A tryptophan, its broad ring set among other aromatic side chains and methionines, marks the largely helical binding site on this target, a MarR-family transcriptional regulator from Burkholderiaceae. The structures and binding effects described here are all inferred by computation, and none has been observed in an experiment.

The target's sequence is: MCDLQAISAVALNHFFAQRAMRAFWTHFDETLRHTDVNASQFCMLALLHQREPLVFGDMAAELEMDRSNLSANLAPLLRRGLISTITHERDRRKRQLVVTARGRKAVTSAMIPWMRAYQDTFTFVRLLDIDSMRDLFRVMRDMKKQDDLSGTAVRPESQLVLRND

The starting minibinder's sequence is: SDKKDQAEKILERLKNAKNEPEIFAQIFAAIKLLFEMIASGEYSNEELKEFLKQIKELVEKKQ

The two are predicted to dock like this:
Amino acid sequence: MCDLQAISAVALNHFFAQRAMRAFWTHFDETLRHTDVNASQFCMLALLHQREPLVFGDMAAELEMDRSNLSANLAPLLRRGLISTITHERDRRKRQLVVTARGRKAVTSAMIPWMRAYQDTFTFVRLLDIDSMRDLFRVMRDMKKQDDLSGTAVRPESQLVLRND
Amino acid sequence: SDKKDQAEKILERLKNAKNEPEIFAQIFAAIKLLFEMIASGEYSNEELKEFLKQIKELVEKKQ
Repeated sequence: MCDLQAISAVALNHFFAQRAMRAFWTHFDETLRHTDVNASQFCMLALLHQREPLVFGDMAAELEMDRSNLSANLAPLLRRGLISTITHERDRRKRQLVVTARGRKAVTSAMIPWMRAYQDTFTFVRLLDIDSMRDLFRVMRDMKKQDDLSGTAVRPESQLVLRND
Repeated sequence: SDKKDQAEKILERLKNAKNEPEIFAQIFAAIKLLFEMIASGEYSNEELKEFLKQIKELVEKKQ
């Protein structure tokens, strides 16, 4: 008996849950596409703007990110001059992060589109229904079976929405 | 120690969240956990509907 069959039955439900969450996140990134930041960058800048100056380790703890992951995410913001580091007044071993004037402009410019997407979160939650979500996962599993008809065709990324007429 | 314990923890964090990015992060975590609970098949509709009801009540208070 192939282990793949048992794994596939369990994994398909989790795969479709992750896919639905990716579509939700992609909505935020599309809303922000004409701004200088993506949704993750906006949230990091907004946190830092509210809490600055913030020691790197404290920021990692607040975001529940390990230090290497946070460093990788902050690197583009540092390179673009949206944030900077300053030396802690009494402990030069501690890097403190601050938002620059350019970073504050980026947050301000993205605020309205981000708030619109944030408000869409409330509508999304209000419309959730357990029976509808179970039906969605069942439909998505049926669609997975039909992927065998595609052969070598590659679908454009714009065709990743769950419902397409 | 299971997803119900995680659900209680997320609901408490959502209840206490004070700014929009934090509120969004906790809503996102709550919805993700709900989808995982549905996908697992380990929870009754009544349990799932109660969790979703609690999410909705807390989210409404954040508007």

The starting binder meets the target mainly through its second and third helices, with the second reaching that tryptophan, the target's Trp114. Each trial makes one substitution in the binder and compares it with the parent sequence, meaning the best design up to that point.

Is proline in place of Glu36 predicted to help or harm binding? It harms it badly. Glu36, in the binder's second helix, only grazes the target's His14, yet the variant cannot be placed on the target with confidence. Proline lacks the backbone hydrogen that a helix uses for hydrogen bonding, so it probably disrupts the helix carrying much of the interface. Glu36 stays.

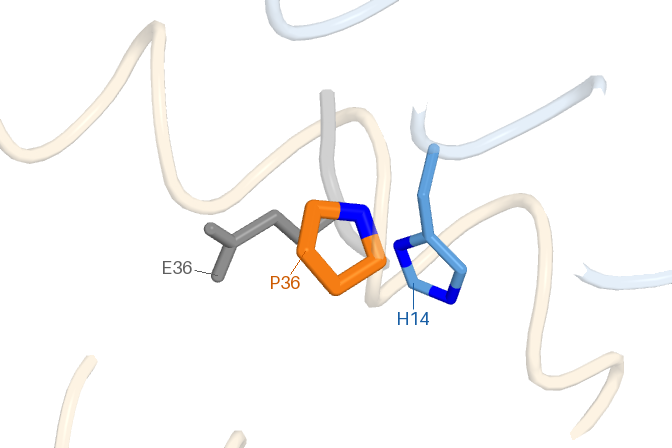
Proline in place of Glu36, laid onto the parent's pose near the target's His14, with the old side chain gray, the new one orange and target residues blue. Throughout, dashed lines are the polar contacts of just the one model drawn; the discussion ignores those that don't recur across predictions.

Would tyrosine in place of Asn19 make a stronger or a weaker candidate for binding? Stronger, the prediction suggests. From the loop before the binder's second helix, asparagine touches the target's Gln50 and forms a hydrogen bond with it. Tyrosine gives up that bond but lies against both Gln50 and Ala46, and the wider coverage seems to repay the loss. This variant becomes the parent sequence.

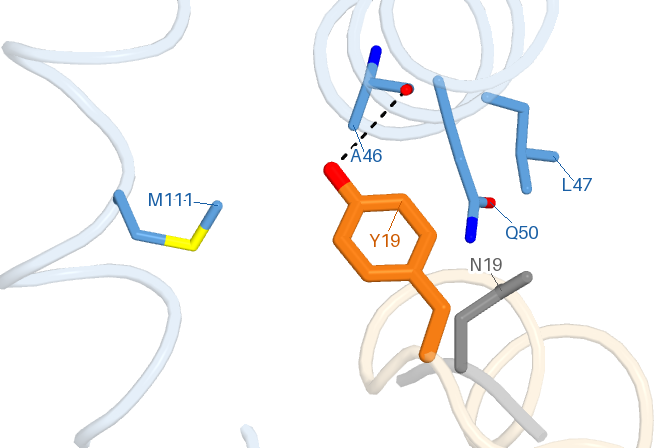
Tyrosine in place of Asn19, with the target's Ala46, Leu47, Gln50 and Met111.

Does leucine in place of the new Tyr19 affect binding? It seems to: predicted binding weakens. Leucine still meets the target's Gln50 but misses Ala46, and the binder's nearby Pro21 loses touch with the target's Trp114. Being hydrophobic is apparently not enough in this loop, where the ring's reach may be what counts. Tyr19 is kept.

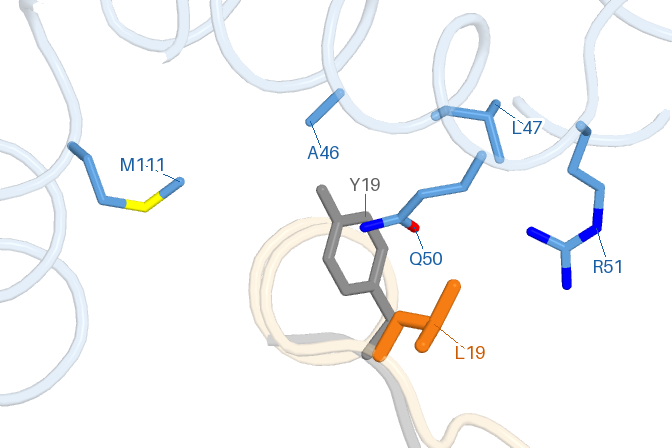
Leucine in place of Tyr19, with the target's Ala46, Gln50 and their neighbours.

Is phenylalanine in place of Pro21 expected to help or harm? It does a great deal of harm. Near the start of the binder's second helix, proline nestles against the target's Phe42, Ala46 and Trp114. Phenylalanine keeps Ala46 and finds Cys43 but loses both aromatic partners. The binder's Tyr19 also leaves the target's Ala46, and its Glu22 loses a salt bridge to the target's Arg51. The ring is probably too bulky for this niche, and proline remains.

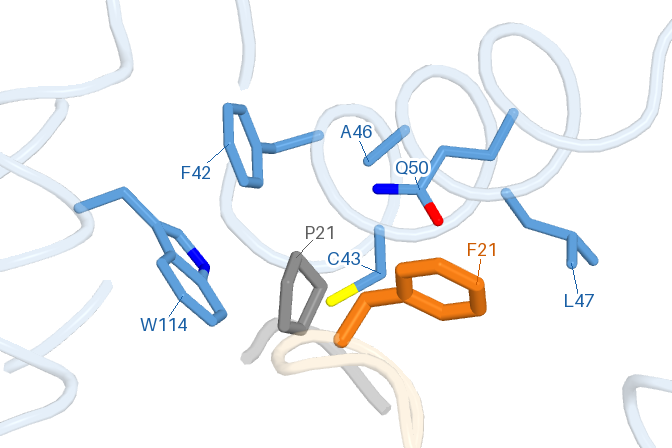
Phenylalanine in place of Pro21, with the target's Phe42, Cys43, Ala46 and Trp114.

Would glutamate in place of Ile31 give a stronger or a weaker candidate? Far weaker, by the prediction. Midway along the binder's second helix, isoleucine sits against the target's Met21, Phe124 and Leu128. With glutamate, no reliable bound arrangement emerges, most likely because a charge would have to shed its water among oily side chains that offer nothing in return. Ile31 stays.

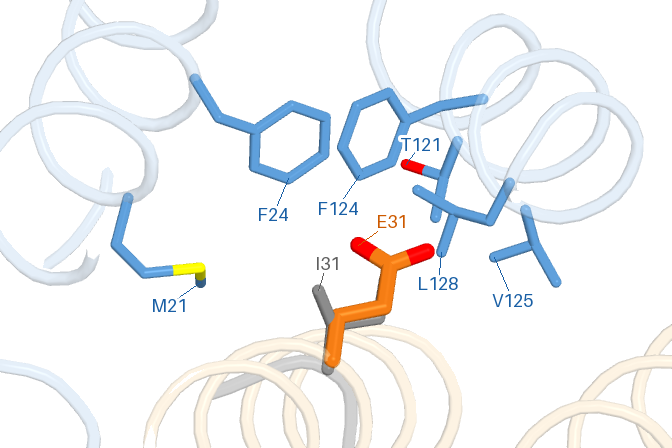
Glutamate in place of Ile31, laid onto the parent's pose beside the target's Met21, Phe124 and Leu128.

Does proline in place of Glu20 change how well the binder binds? It doesn't appear to in the prediction. Glutamate rests against the target's Trp114, Met115 and Tyr118, and proline retains the tryptophan and tyrosine. The charge therefore seems dispensable. This is also the start of the binder's second helix, where proline is much easier to accommodate than in later turns. With no clear gain, the parent sequence keeps Glu20.

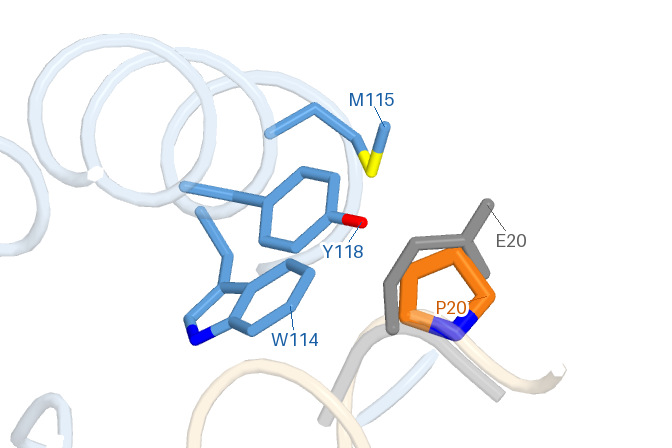
Proline in place of Glu20, with the target's Trp114, Met115 and Tyr118.

Is leucine in place of the binder's Phe24 predicted to help or harm? It harms binding severely. This ring on the second helix is surrounded by the target's Phe24, Trp25, Phe28, Cys43, Trp114, Tyr118 and Thr121. Leucine loses the target's Phe24, Trp25 and Cys43, and the binder's Glu20 slips off the target's Trp114. A smaller, branched side chain probably cannot fill this aromatic pocket as a flat ring does, so phenylalanine is retained.

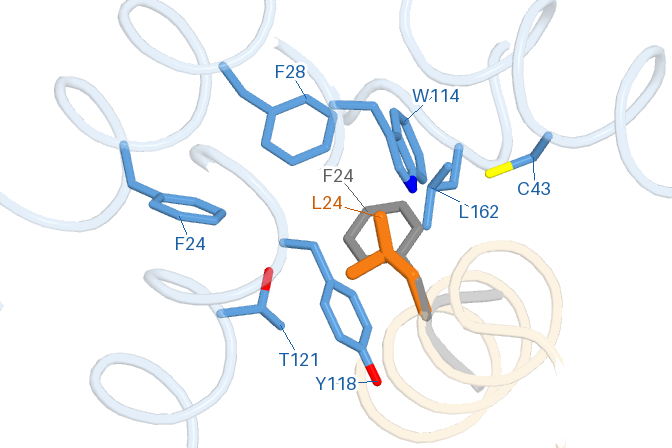
Leucine in place of the binder's Phe24, with the target's Phe24, Phe28, Cys43, Trp114, Tyr118 and Thr121.

Would valine in place of Tyr19 be a stronger or a weaker candidate? Weaker, as modelled. Like leucine in this loop, valine touches the target's Gln50 without reaching Ala46. The binder's Leu34 and Ile38 pick up the target's Met133, but that evidently does not compensate. The result again suggests that a short side chain covers too little, and Tyr19 stays.

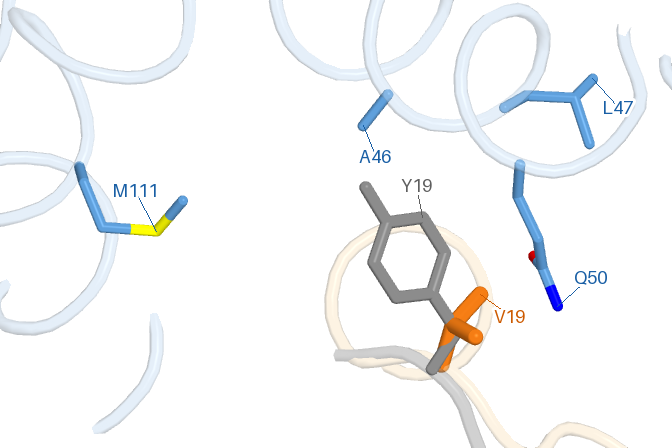
Valine in place of Tyr19, with the target's Ala46, Leu47, Gln50 and Met111.

Does phenylalanine in place of Glu20 affect binding? It seems to: predicted binding weakens sharply. Where glutamate meets the target's Trp114, Met115 and Tyr118, phenylalanine finds no lasting partner. Its neighbours suffer too, with the binder's Tyr19 leaving the target's Ala46 and the binder's Pro21 leaving the target's Trp114. Since proline is tolerated here, a poor fit for the large ring is a likelier cause than the lost charge. Glu20 remains.

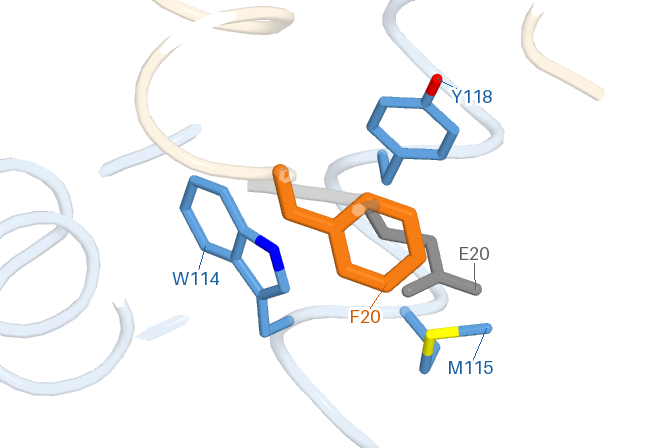
Phenylalanine in place of Glu20, beside the target's Trp114, Met115 and Tyr118.

Is valine in place of Ile27 expected to help or harm? Neither, really. Both side chains reach from the binder's second helix to the target's Thr121. Valine is shorter by one carbon but has the same branched, nonpolar character, which seems sufficient for this modest contact. The parent sequence is unchanged.

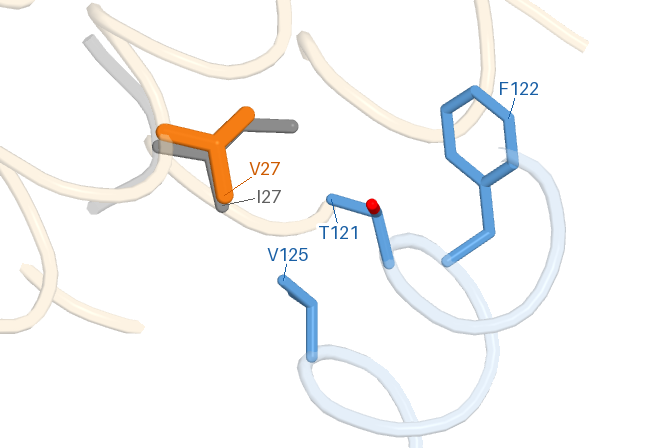
Valine in place of Ile27, with the target's Thr121, Phe122 and Val125.

Would phenylalanine in place of Val59 make a stronger or a weaker candidate? Much weaker, the modelling indicates. Valine, on the binder's third helix, lies against the target's Phe122 and Val125. Phenylalanine keeps these and adds Tyr118 and Thr121, while the binder's Ile27 loses its own contact with that threonine. The ring may be crowding the second helix, so touching more of the target need not mean fitting it better. Val59 is kept.

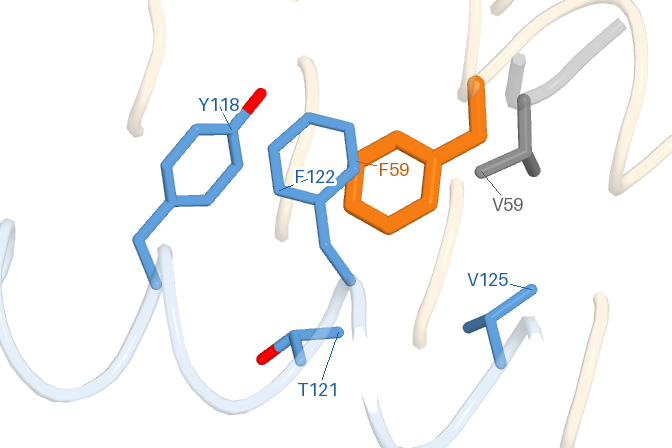
Phenylalanine in place of Val59, with the target's Tyr118, Thr121, Phe122 and Val125.

Does phenylalanine in place of Tyr19 make a difference to binding? It doesn't appear to, as computed. Phenylalanine spans the target's Ala46 and Gln50 just as tyrosine does. Asparagine, leucine and valine all miss Ala46 and all fare worse, so the useful feature is probably the aromatic ring, with little owed to the hydroxyl. Tyrosine stays in the parent sequence.

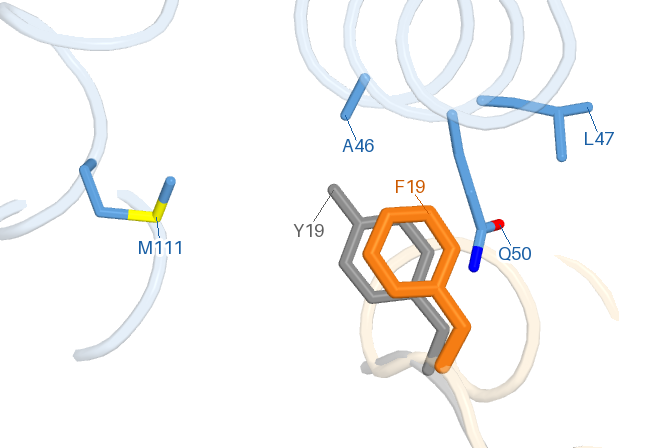
Phenylalanine in place of Tyr19, with the target's Ala46, Leu47, Gln50 and Met111.

Is phenylalanine in place of Leu52 predicted to help or harm? It harms. From the binder's third helix, either side chain touches the target's Leu128 and Ile130, but the surroundings loosen. The binder's Leu48 leaves the target's Ile130, its Ile31 leaves the target's Phe124, and its Asn45 loses a hydrogen bond to the target's Asp131. The extra bulk seems to displace neighbours without gaining a partner, and Leu52 remains.

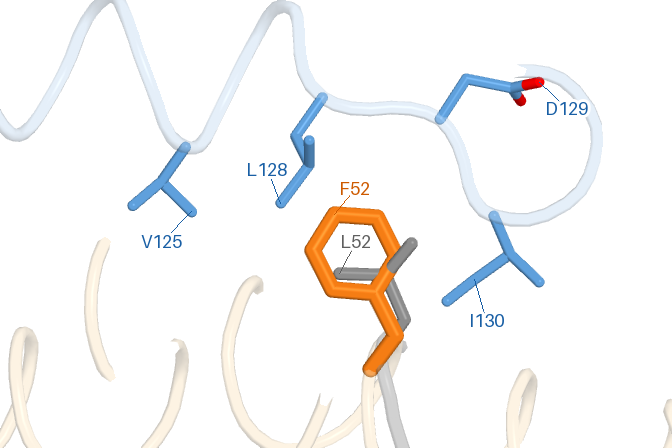
Phenylalanine in place of Leu52, with the target's Val125, Leu128, Asp129 and Ile130.

Would aspartate in place of Ile38 give a stronger or a weaker candidate? Neither; it is predicted to be about equivalent. Late in the binder's second helix, isoleucine leans on the target's Arg134 and Phe137. Aspartate gives up Phe137, touches Met133 and forms a salt bridge with Arg134. With an opposite charge within reach, the ionic pairing plausibly offsets the lost nonpolar contact. The parent sequence keeps Ile38.

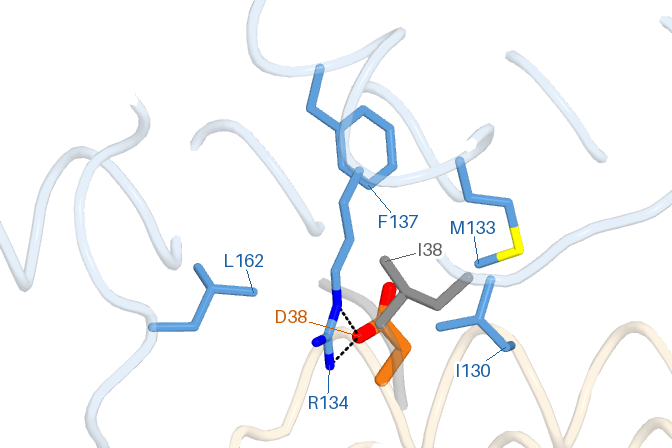
Aspartate in place of Ile38, with the target's Met133, Arg134 and Phe137.

Does aspartate in place of Leu34 affect binding? It seems to: predicted binding falls steeply. A turn earlier on the same helix, leucine rests on the target's Ile130, and with aspartate the complex can no longer be modelled with confidence. The charge here probably faces nonpolar surroundings without a partner, and it may unsettle the binder's own fold as well. Leu34 stays.

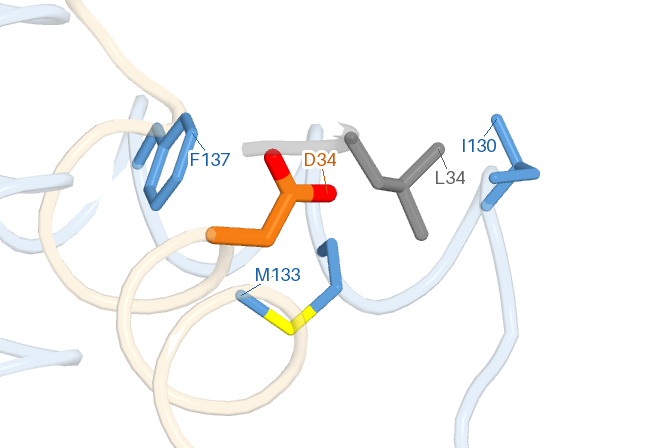
Aspartate in place of Leu34, laid onto the parent's pose near the target's Ile130, Met133 and Phe137.

Is valine in place of Ile55 expected to help or harm? Neither, to any clear degree. Both residues, on the binder's third helix, only brush the target's Val125. Trimming a side chain so lightly involved appears to cost little and gain little, so isoleucine is retained.

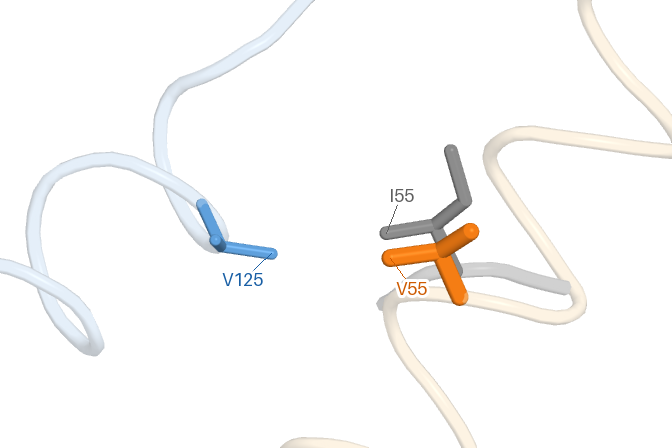
Valine in place of Ile55, beside the target's Val125.

Would lysine in place of Leu48 be a stronger or a weaker candidate? Far weaker, according to the prediction. Leucine, early in the binder's third helix, lies against the target's Ile130 and Arg134, whereas the lysine variant has no dependable placement on the target. Lysine would bring a positive charge close to the arginine and remove a nonpolar partner from the isoleucine, and either could explain the loss. Leu48 remains.

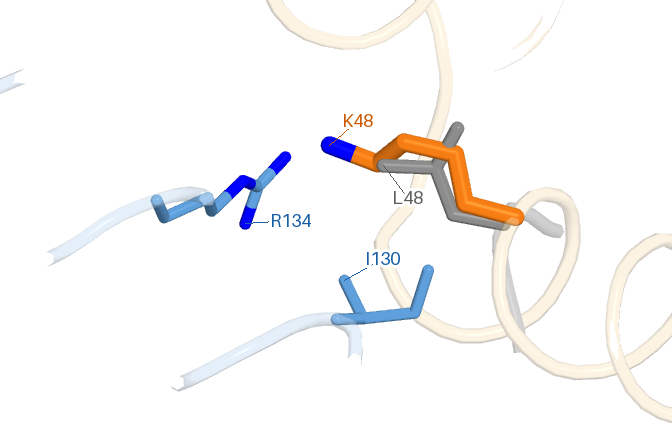
Lysine in place of Leu48, laid onto the parent's pose beside the target's Ile130 and Arg134.

Does tryptophan in place of Ala25 affect binding? It seems to: predicted binding improves. Alanine, on the binder's second helix, makes no consistent contact with the target. Tryptophan reaches the target's Cys43 and Leu63 and forms a hydrogen bond with the backbone of Leu63. It appears to fill unused space, offering both a broad nonpolar face and a ring nitrogen that can donate a hydrogen bond. This variant, which also carries Tyr19, becomes the parent sequence.

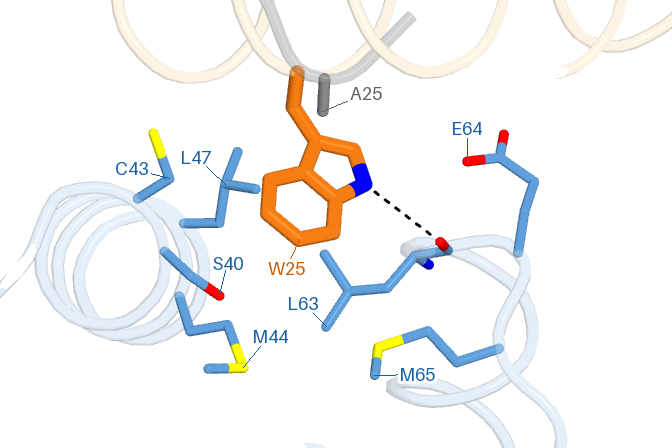
Tryptophan in place of the binder's Ala25, with the target's Cys43, Leu63 and surrounding residues.

Is methionine in place of Arg13 predicted to help or harm? It harms binding greatly. From the binder's first helix, arginine forms a hydrogen bond with the backbone of the target's Ala61 and a salt bridge with its Glu64. Uncharged methionine makes neither, only skimming the target's Glu62 and Glu64, and the binder shifts position. The arginine probably helps fix the binder's orientation against this acidic patch, and it is kept.

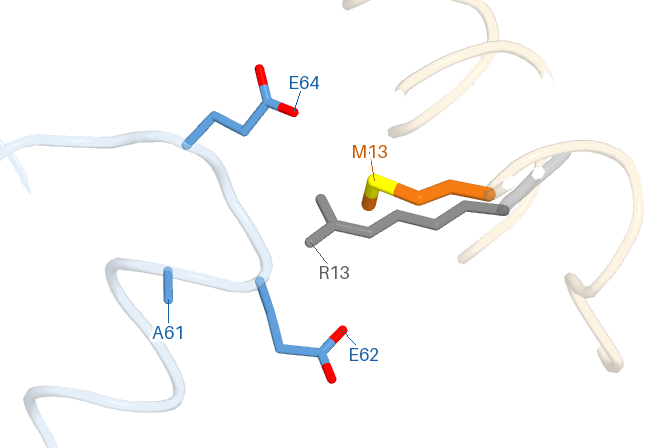
Methionine in place of Arg13, with the target's Ala61, Glu62 and Glu64.

The best design overall carries tyrosine in place of Asn19 and tryptophan in place of Ala25. It is predicted to bind far better than the starting design, and its interface is modelled with confidence.

Its sequence is: SDKKDQAEKILERLKNAKYEPEIFWQIFAAIKLLFEMIASGEYSNEELKEFLKQIKELVEKKQ

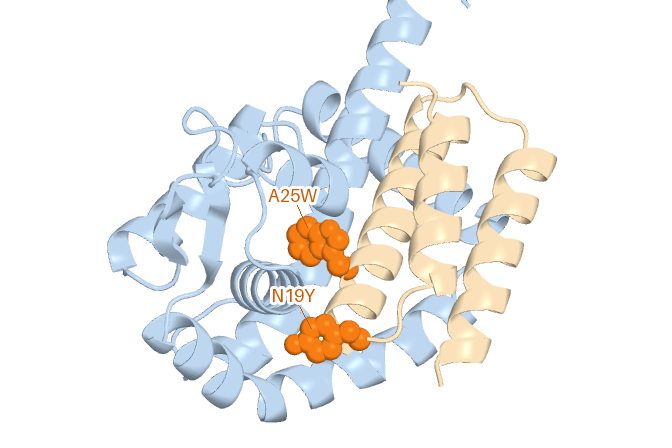
The whole final complex, with the target pale blue, the binder pale orange and the side chains that differ from the start shown as orange spheres.

What, then, does this target want from a binder? The predictions favor a nonpolar interface with each side chain sized to its space. Aromatic rings suit three binder positions: phenylalanine at 24 in the pocket around the target's Trp114, tyrosine or phenylalanine at 19 across the target's Ala46 and Gln50, and tryptophan at 25 against the target's Cys43 and Leu63. The binder's Ile31, Leu34 and Leu48 are best left nonpolar along the target's stretch from Phe124 to Ile130. Charge is favored or tolerated where it has a partner, as with the binder's Arg13 beside the target's Glu64, or aspartate at binder position 38 beside the target's Arg134. Binder positions 27 and 55 accept either isoleucine or valine.

The predictions argue against phenylalanine at binder positions 20, 21, 52 and 59, against trading the rings at 19 and 24 for smaller aliphatic side chains, and against unpaired charges in the nonpolar core. They allow proline at the start of the binder's second helix, but not at position 36, well inside it.